Mutating a minibinder against a DUF2577 domain-containing protein

The starting design is an 88-residue helical minibinder that lies against its target, a DUF2577 domain-containing protein from Bacillota, mainly through its second and third helices. All structures and effects on affinity described here are computed, not measured.

Target: MPNMVDLMKTAAMEAMEQSKPVSIHFGTVLNASPLQVNVEQRLTLDEPFLVLTETSKQLSTGDKIILLRMQGGQRYIVLDKEAT

Starting design: SEEEEKLRKKLAKIAYGKVDELEKILKKIEELGYAEPTKFMKRIAKNLRVAVGALEPEELKELIGVLINLINKASEILEMVEAEAAAQ

Here is the predicted structure of the unmutated complex.
């Protein structure tokens, strides 16, 4: 078996990227409460543009996060916190 | 509108069903000895389930597509793991 952790992570990322026009983005938490995120150093999103999740409750300033951009509503779903 | 909310609830029900389907596949992979590899996709599934309740109909349509693709990828991995187990 290849590295199954990497294989399953890659499969999930590919599935989400293949679901265009939906796209994966990376962000940094600027403020935990209220949640404010900087996406790819070019866009700052406040809570109205974010879809909060259980992961959102566990964030601290400086955390790196994975976001799913929804084209239909122009909002981003908080998918996961990146591991260090 | 009332018609839009009815549509949203219908799409949400479909999306929740897809999350359930994905979670069942991940459980099978875990039970075959691959618990740690499933953790990322399980966190994704958990967070997408929460998101379903907050999405508009057009966003739900997009999410259902994402879930179908996740299910397909997870199913491919389950088939691979089952084949490996059977070869033991």
């Amino acid at each position: 078996m290849p590295n199954m952790v990497d294989l399953m992570k890659t499969a999930a990322m590919e599935a989400m990227e293949q679901s265009k026009p939906v796209s994966i983005h990376f962000g940094t938490v600027l403020n935990a409460s209220p949640l404010q995120v900087n996406v790819e150093q070019r866009l700052t999103l406040d809570e109205p543009f974010l879809v909060l999740t259980e992961t959102s409750k566990q964030l601290s300033t400086g955390d790196k996060i994975i976001l799913l951009r929804m084209q239909g509503g122009q909002r981003y779903i908080v998918l996961d916190k990146e591991a260090t | 509108s009332e018609e839009e909310e009815k549509l949203r609830k219908k799409l949400a029900k479909i999306a929740y069903g897809k999350v359930d389907e994905l979670e069942k596949i991940l459980k099978k992979i875990e039970e075959l000895g691959y618990a740690e590899p499933t953790k990322f996709m399980k966190r994704i599934a958990k967070n997408l389930r929460v998101a379903v309740g907050a999405l508009e109909p057009e966003e739900l349509k997009e999410l259902i597509g994402v879930l179908i693709n996740l299910i397909n990828k997870a199913s491919e991995i389950l088939e691979m793991v089952e084949a490996e187990a059977a070869a033991q």

The binder meets both the target's N-terminal helix, around M4, M8 and A12, and a strand bearing I77 and L79. Each candidate is made from the working design, the best so far, and compared with it. Mutations always name binder residues.

1. Problem: In helix 3, E58 grazes target G72 and L63 grazes target M70. What does E58D+L63F do? Solution: It is expected to reduce affinity sharply. F63 reaches target I77, but D58 makes no lasting contact, and binder L48, E59 and M80 lose target I77, G73 and M1, respectively. The phenyl ring may displace its neighbours.

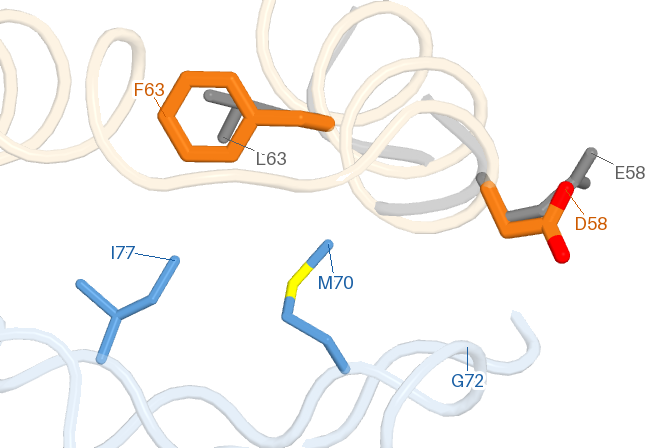
E58D+L63F near target M70, G72 and I77, with old side chains gray, new ones orange and target residues blue. The close-ups each come from a single predicted structure, whose polar contacts are dashed; some don't hold up in repeat predictions, and the text doesn't count them.

2. Problem: Loop residue Y34 rests on target M4, and I44 in helix 2 on target L79. How does Y34F+I44T fare? Solution: Affinity is expected to fall. F34 still meets M4, while T44 only brushes target M16 and L79. The smaller, polar threonine probably covers this greasy patch poorly.

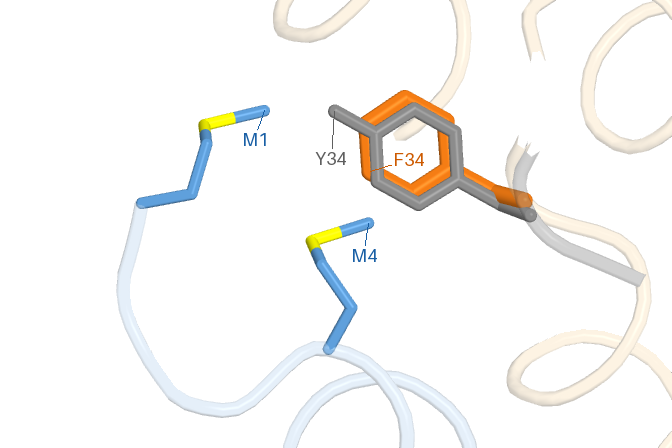
Y34F beside target M1 and M4.

3. Problem: In helix 2, F40 nestles among target K9, A12, M13, I66 and D80, while N47 hydrogen-bonds to target T55 and the backbone of E54, T55 and L79. What follows from F40R+N47V? Solution: A large loss of affinity is expected, and no reliable complex emerges. Arginine puts charge into a largely nonpolar site and valine lacks the hydrogen-bonding amide, so either could be responsible.

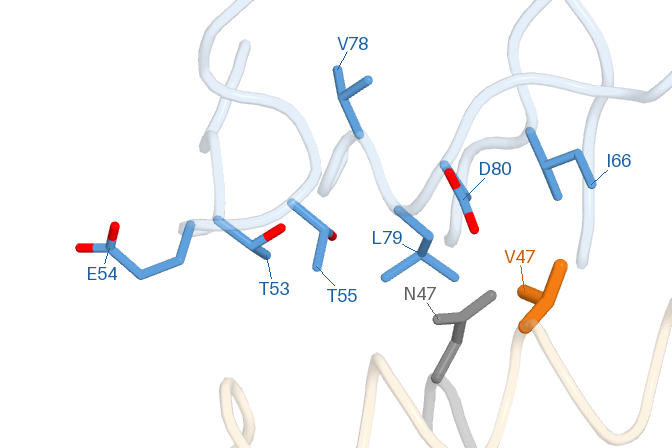
N47V among target T53, E54, T55 and L79.

4. Problem: In helix 3, E62 hydrogen-bonds to the backbone of target Q71 and G72, and L70 lies against target A12 and A15. What about E62R+L70R? Solution: The pair is expected to reduce affinity greatly, leaving the binder's placement uncertain. Arginine cannot accept hydrogen bonds as glutamate does, and its charge seems ill suited to a pair of alanines.

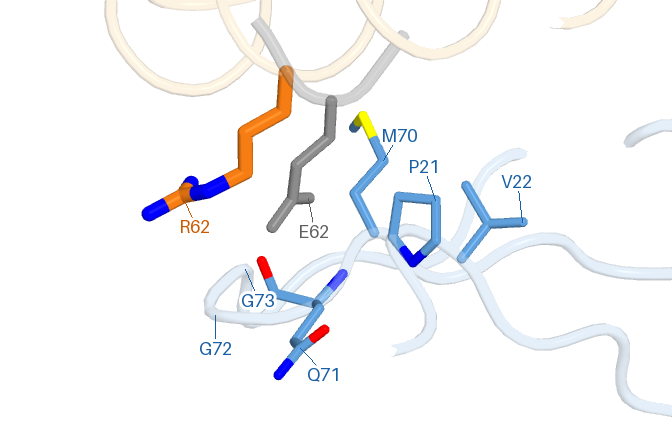
E62R near target V22, Q71 and G72.

5. Problem: E62 also leans on target V22 and Q71, while M80 in helix 3 covers target M1, M4 and L7. How does E62W+M80W compare? Solution: Expected affinity drops steeply, with no dependable binding mode. Tryptophan removes the carboxylate at 62 and may be too rigid to replace methionine at 80.

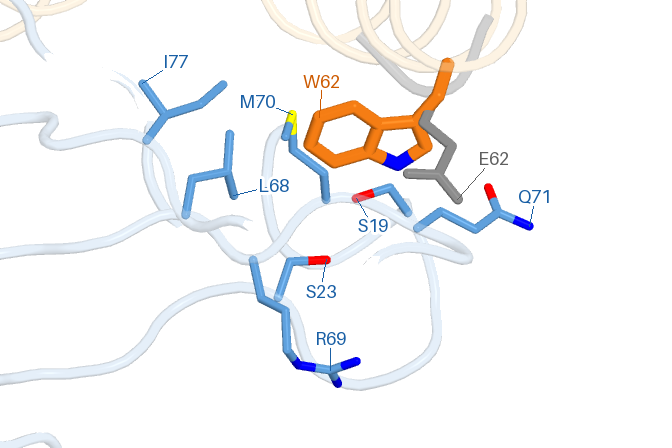
E62W near target L68, M70 and Q71.

6. Problem: Loop residue L55 touches target V51, and binder I77 in helix 3 touches target L7 and M8. What comes of L55N+I77L? Solution: It is expected to reduce affinity substantially, and the docking becomes doubtful. Asparagine gives up a hydrophobic contact and leucine reshapes another, but their effects cannot be separated.

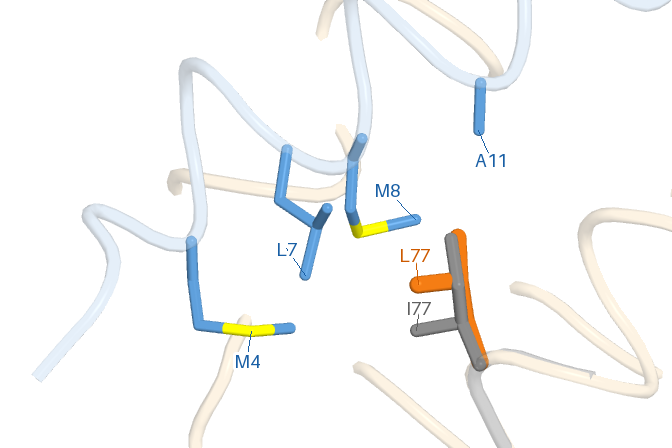
Binder I77L beside target M4, L7, M8 and A11.

7. Problem: F40 sits between target M13 and I66, and the backbone of A54 in helix 2 hydrogen-bonds to target R75. What is the effect of F40Y+A54W? Solution: Much lower affinity is expected, without a trustworthy model of the complex. The added hydroxyl or the bulky indole may not fit.

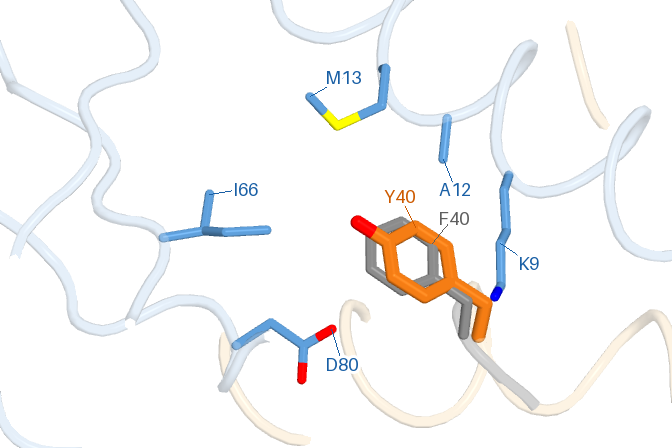
F40Y among target K9, A12, M13, I66 and D80.

8. Problem: F40 is well surrounded by the target, whereas L63 only skims target M70. Where does F40W+L63Y lead? Solution: This candidate is expected to reduce affinity markedly and has no settled placement. Crowding is plausible at either site, and L63F also belonged to a much poorer candidate.

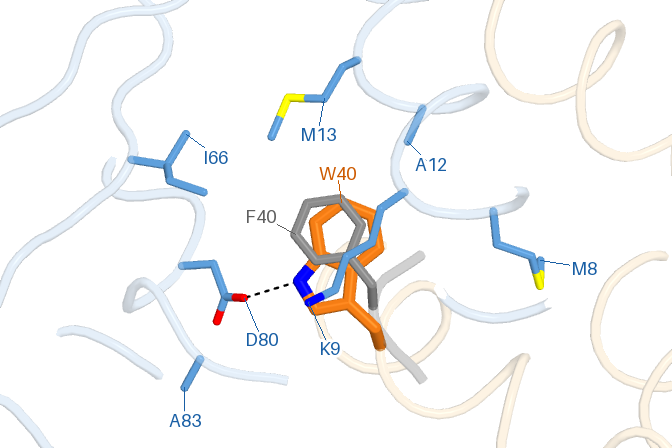
F40W among target K9, A12, M13, I66 and D80.

9. Problem: A51 in helix 2 faces target I77, and E62 holds the target loop at Q71 and G72. What happens with A51P+E62Y? Solution: A severe fall in affinity is expected, and the binder cannot be positioned reliably. Proline may distort the helix, and tyrosine probably cannot reproduce glutamate's hydrogen bonds.

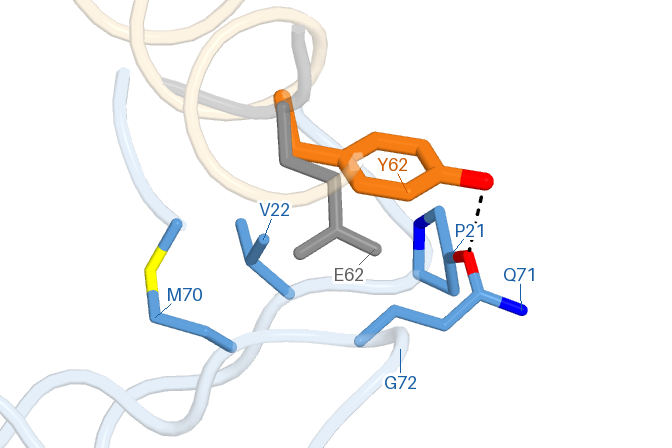
E62Y near target V22, Q71 and G72.

10. Problem: A51 contacts target I77, while K73 in helix 3 lies along target A11 and A15 and forms a salt bridge with target E14. How does A51E+K73V do? Solution: It is expected to reduce affinity heavily, with no convincing complex. A charge pressed against isoleucine is a likely cost, and valine is also a poor helix former.

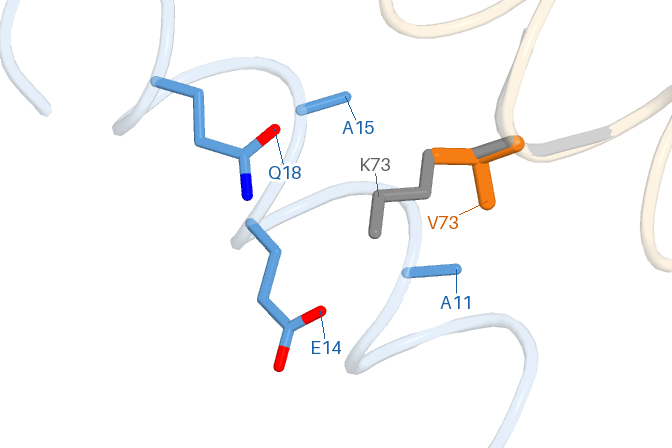
K73V, laid onto the earlier design's pose, near target A11, E14, A15 and Q18.

11. Problem: L55 meets target V51, and E62 bonds to the backbone of target Q71 and G72. What does L55M+E62H change? Solution: Expected affinity is far lower, and the arrangement is again uncertain. Every replacement of E62 so far has fared badly, which suggests that its carboxylate matters, although each came with another mutation.

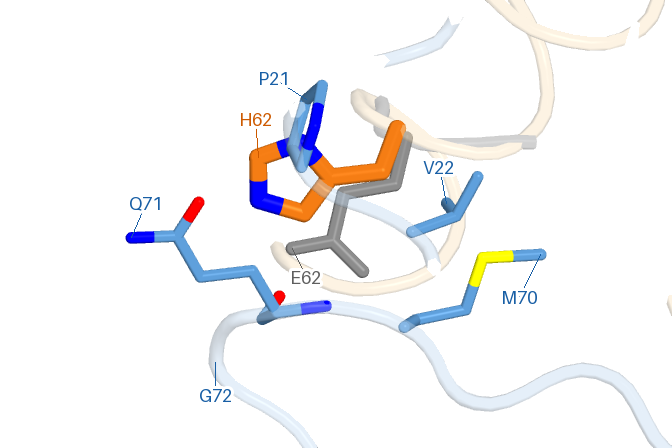
E62H near target V22, Q71 and G72.

12. Problem: P37, early in helix 2, touches target M4, V5 and M8, and K73 pairs with target E14. What results from P37A+K73S? Solution: It is expected to enhance affinity greatly and becomes the working design. A37 keeps proline's contacts, while S73 loses the salt bridge and only grazes target A11 and A15. Binder E36 gains target V5, and binder L70 gains target M16. Smaller side chains may let the helices settle closer, but neither mutation can be credited alone.

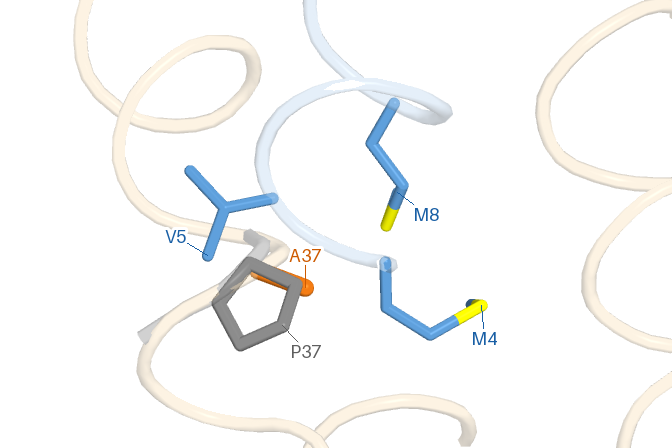
P37A against target M4, V5 and M8.

13. Problem: In helix 3 of the working design, E76 has no lasting target contact and E84 just brushes target M1. What does E76K+E84N bring? Solution: Affinity is expected to stay about the same, so neither mutation is kept. K76 stays clear of the target, and N84 rests more fully on M1. Both positions appear peripheral.

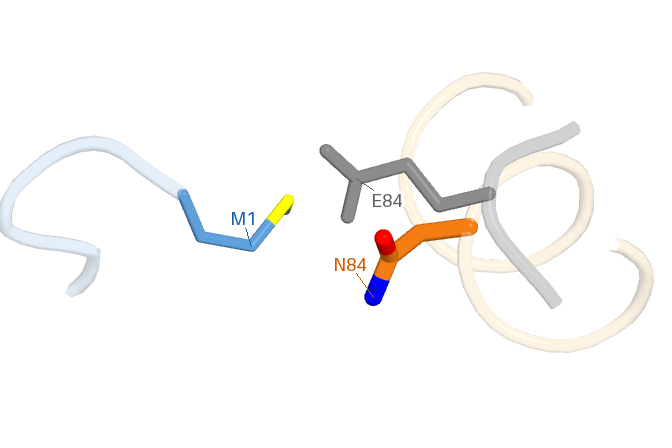
E84N beside target M1.

14. Problem: K24 in helix 1 makes no sustained target contact, and Y34 rests on target M4. How does K24E+Y34F turn out? Solution: The pair is expected to enhance affinity, and both mutations join the working design. E24 remains off the interface, F34 keeps M4, and binder E62 gains target P21. These contacts do not clearly explain the gain, but it does suggest that I44T caused the loss in candidate 2.

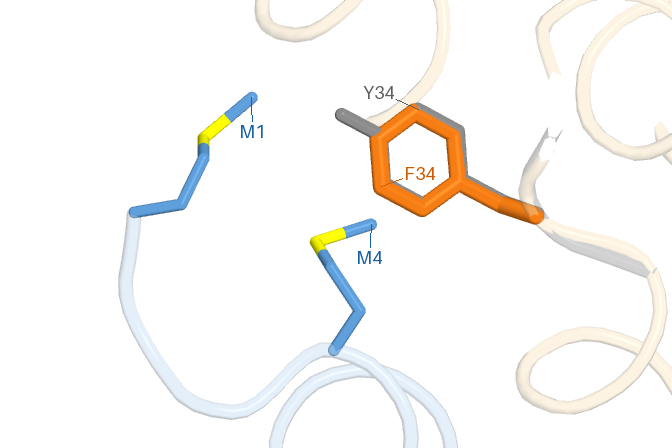
Y34F next to target M1 and M4.

15. Problem: In helix 2, A37 touches target M4, V5 and M8, and M41 touches target M8, A11 and A12. What is the verdict on A37E+M41Y? Solution: It is expected to reduce affinity considerably. E37 loses M8 and Y41 loses A11, while binder E36, E62 and V66 part from target V5, P21 and L68, respectively. Added charge and bulk probably push the binder off the target's nonpolar helix face.

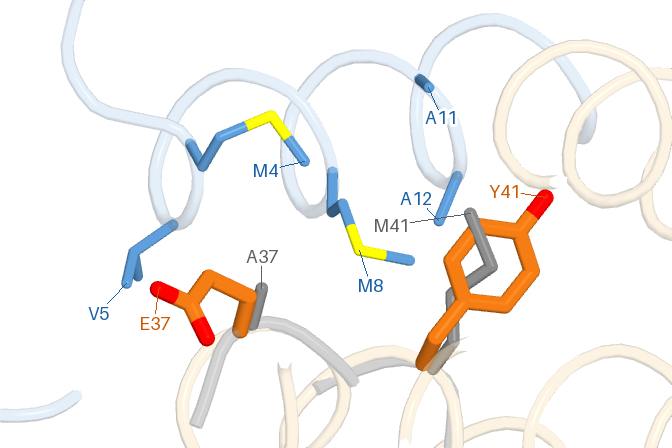
A37E+M41Y against target M4, V5, M8, A11 and A12.

16. Problem: V50 in helix 2 lies against target T53, and L55 against target V51. What does V50L+L55Y do? Solution: A large drop in affinity is expected, with no credible docking. Both side chains grow and may fit poorly. Polar, flexible and aromatic replacements of L55 have all appeared in poor candidates, though never alone.

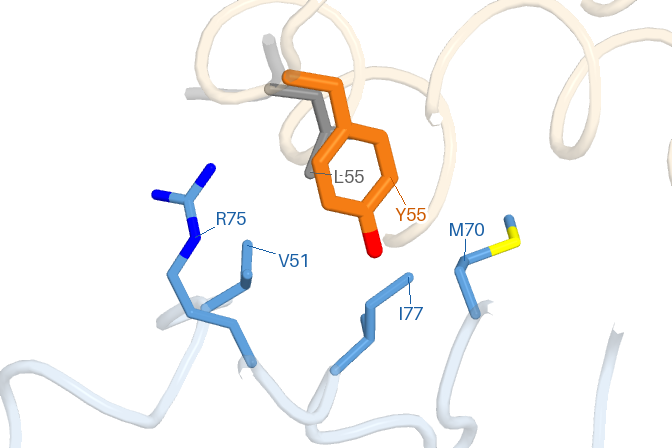
L55Y near target V51, M70, R75 and I77.

The best design overall is candidate 14, carrying K24E+Y34F+P37A+K73S. Its interface is modelled with confidence, and its expected affinity is far above that of the start.

Final design: SEEEEKLRKKLAKIAYGKVDELEEILKKIEELGFAEATKFMKRIAKNLRVAVGALEPEELKELIGVLINLINSASEILEMVEAEAAAQ

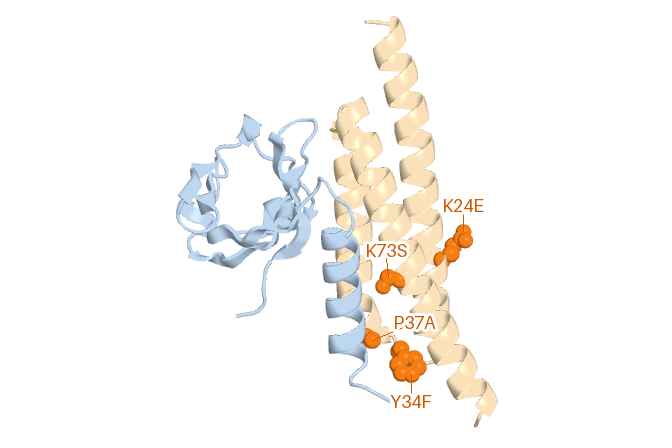
The final complex, with the target pale blue, the binder pale orange and side chains that differ from the start as orange spheres.

The predictions favor closely fitting nonpolar side chains along the target's N-terminal helix: binder F34, A37, M41, L70, I77 and M80, with F40 between that helix and target I66. Binder I44, L48 and A51 cover target I77 and L79, and binder L55 covers target V51. The favored polar anchors are the binder's N47 amide and E62 carboxylate, both bonded to target backbone, and salt bridges from binder R43 to target D80 and from binder E59 to target R75. The bridge to target E14 is dispensable, with serine at binder position 73 in the best design. Since mutations came in pairs, single-position preferences remain inferences, but the predictions argue against charges on nonpolar patches, larger rings at snug sites, proline within the body of helix 2, and replacing N47 or E62.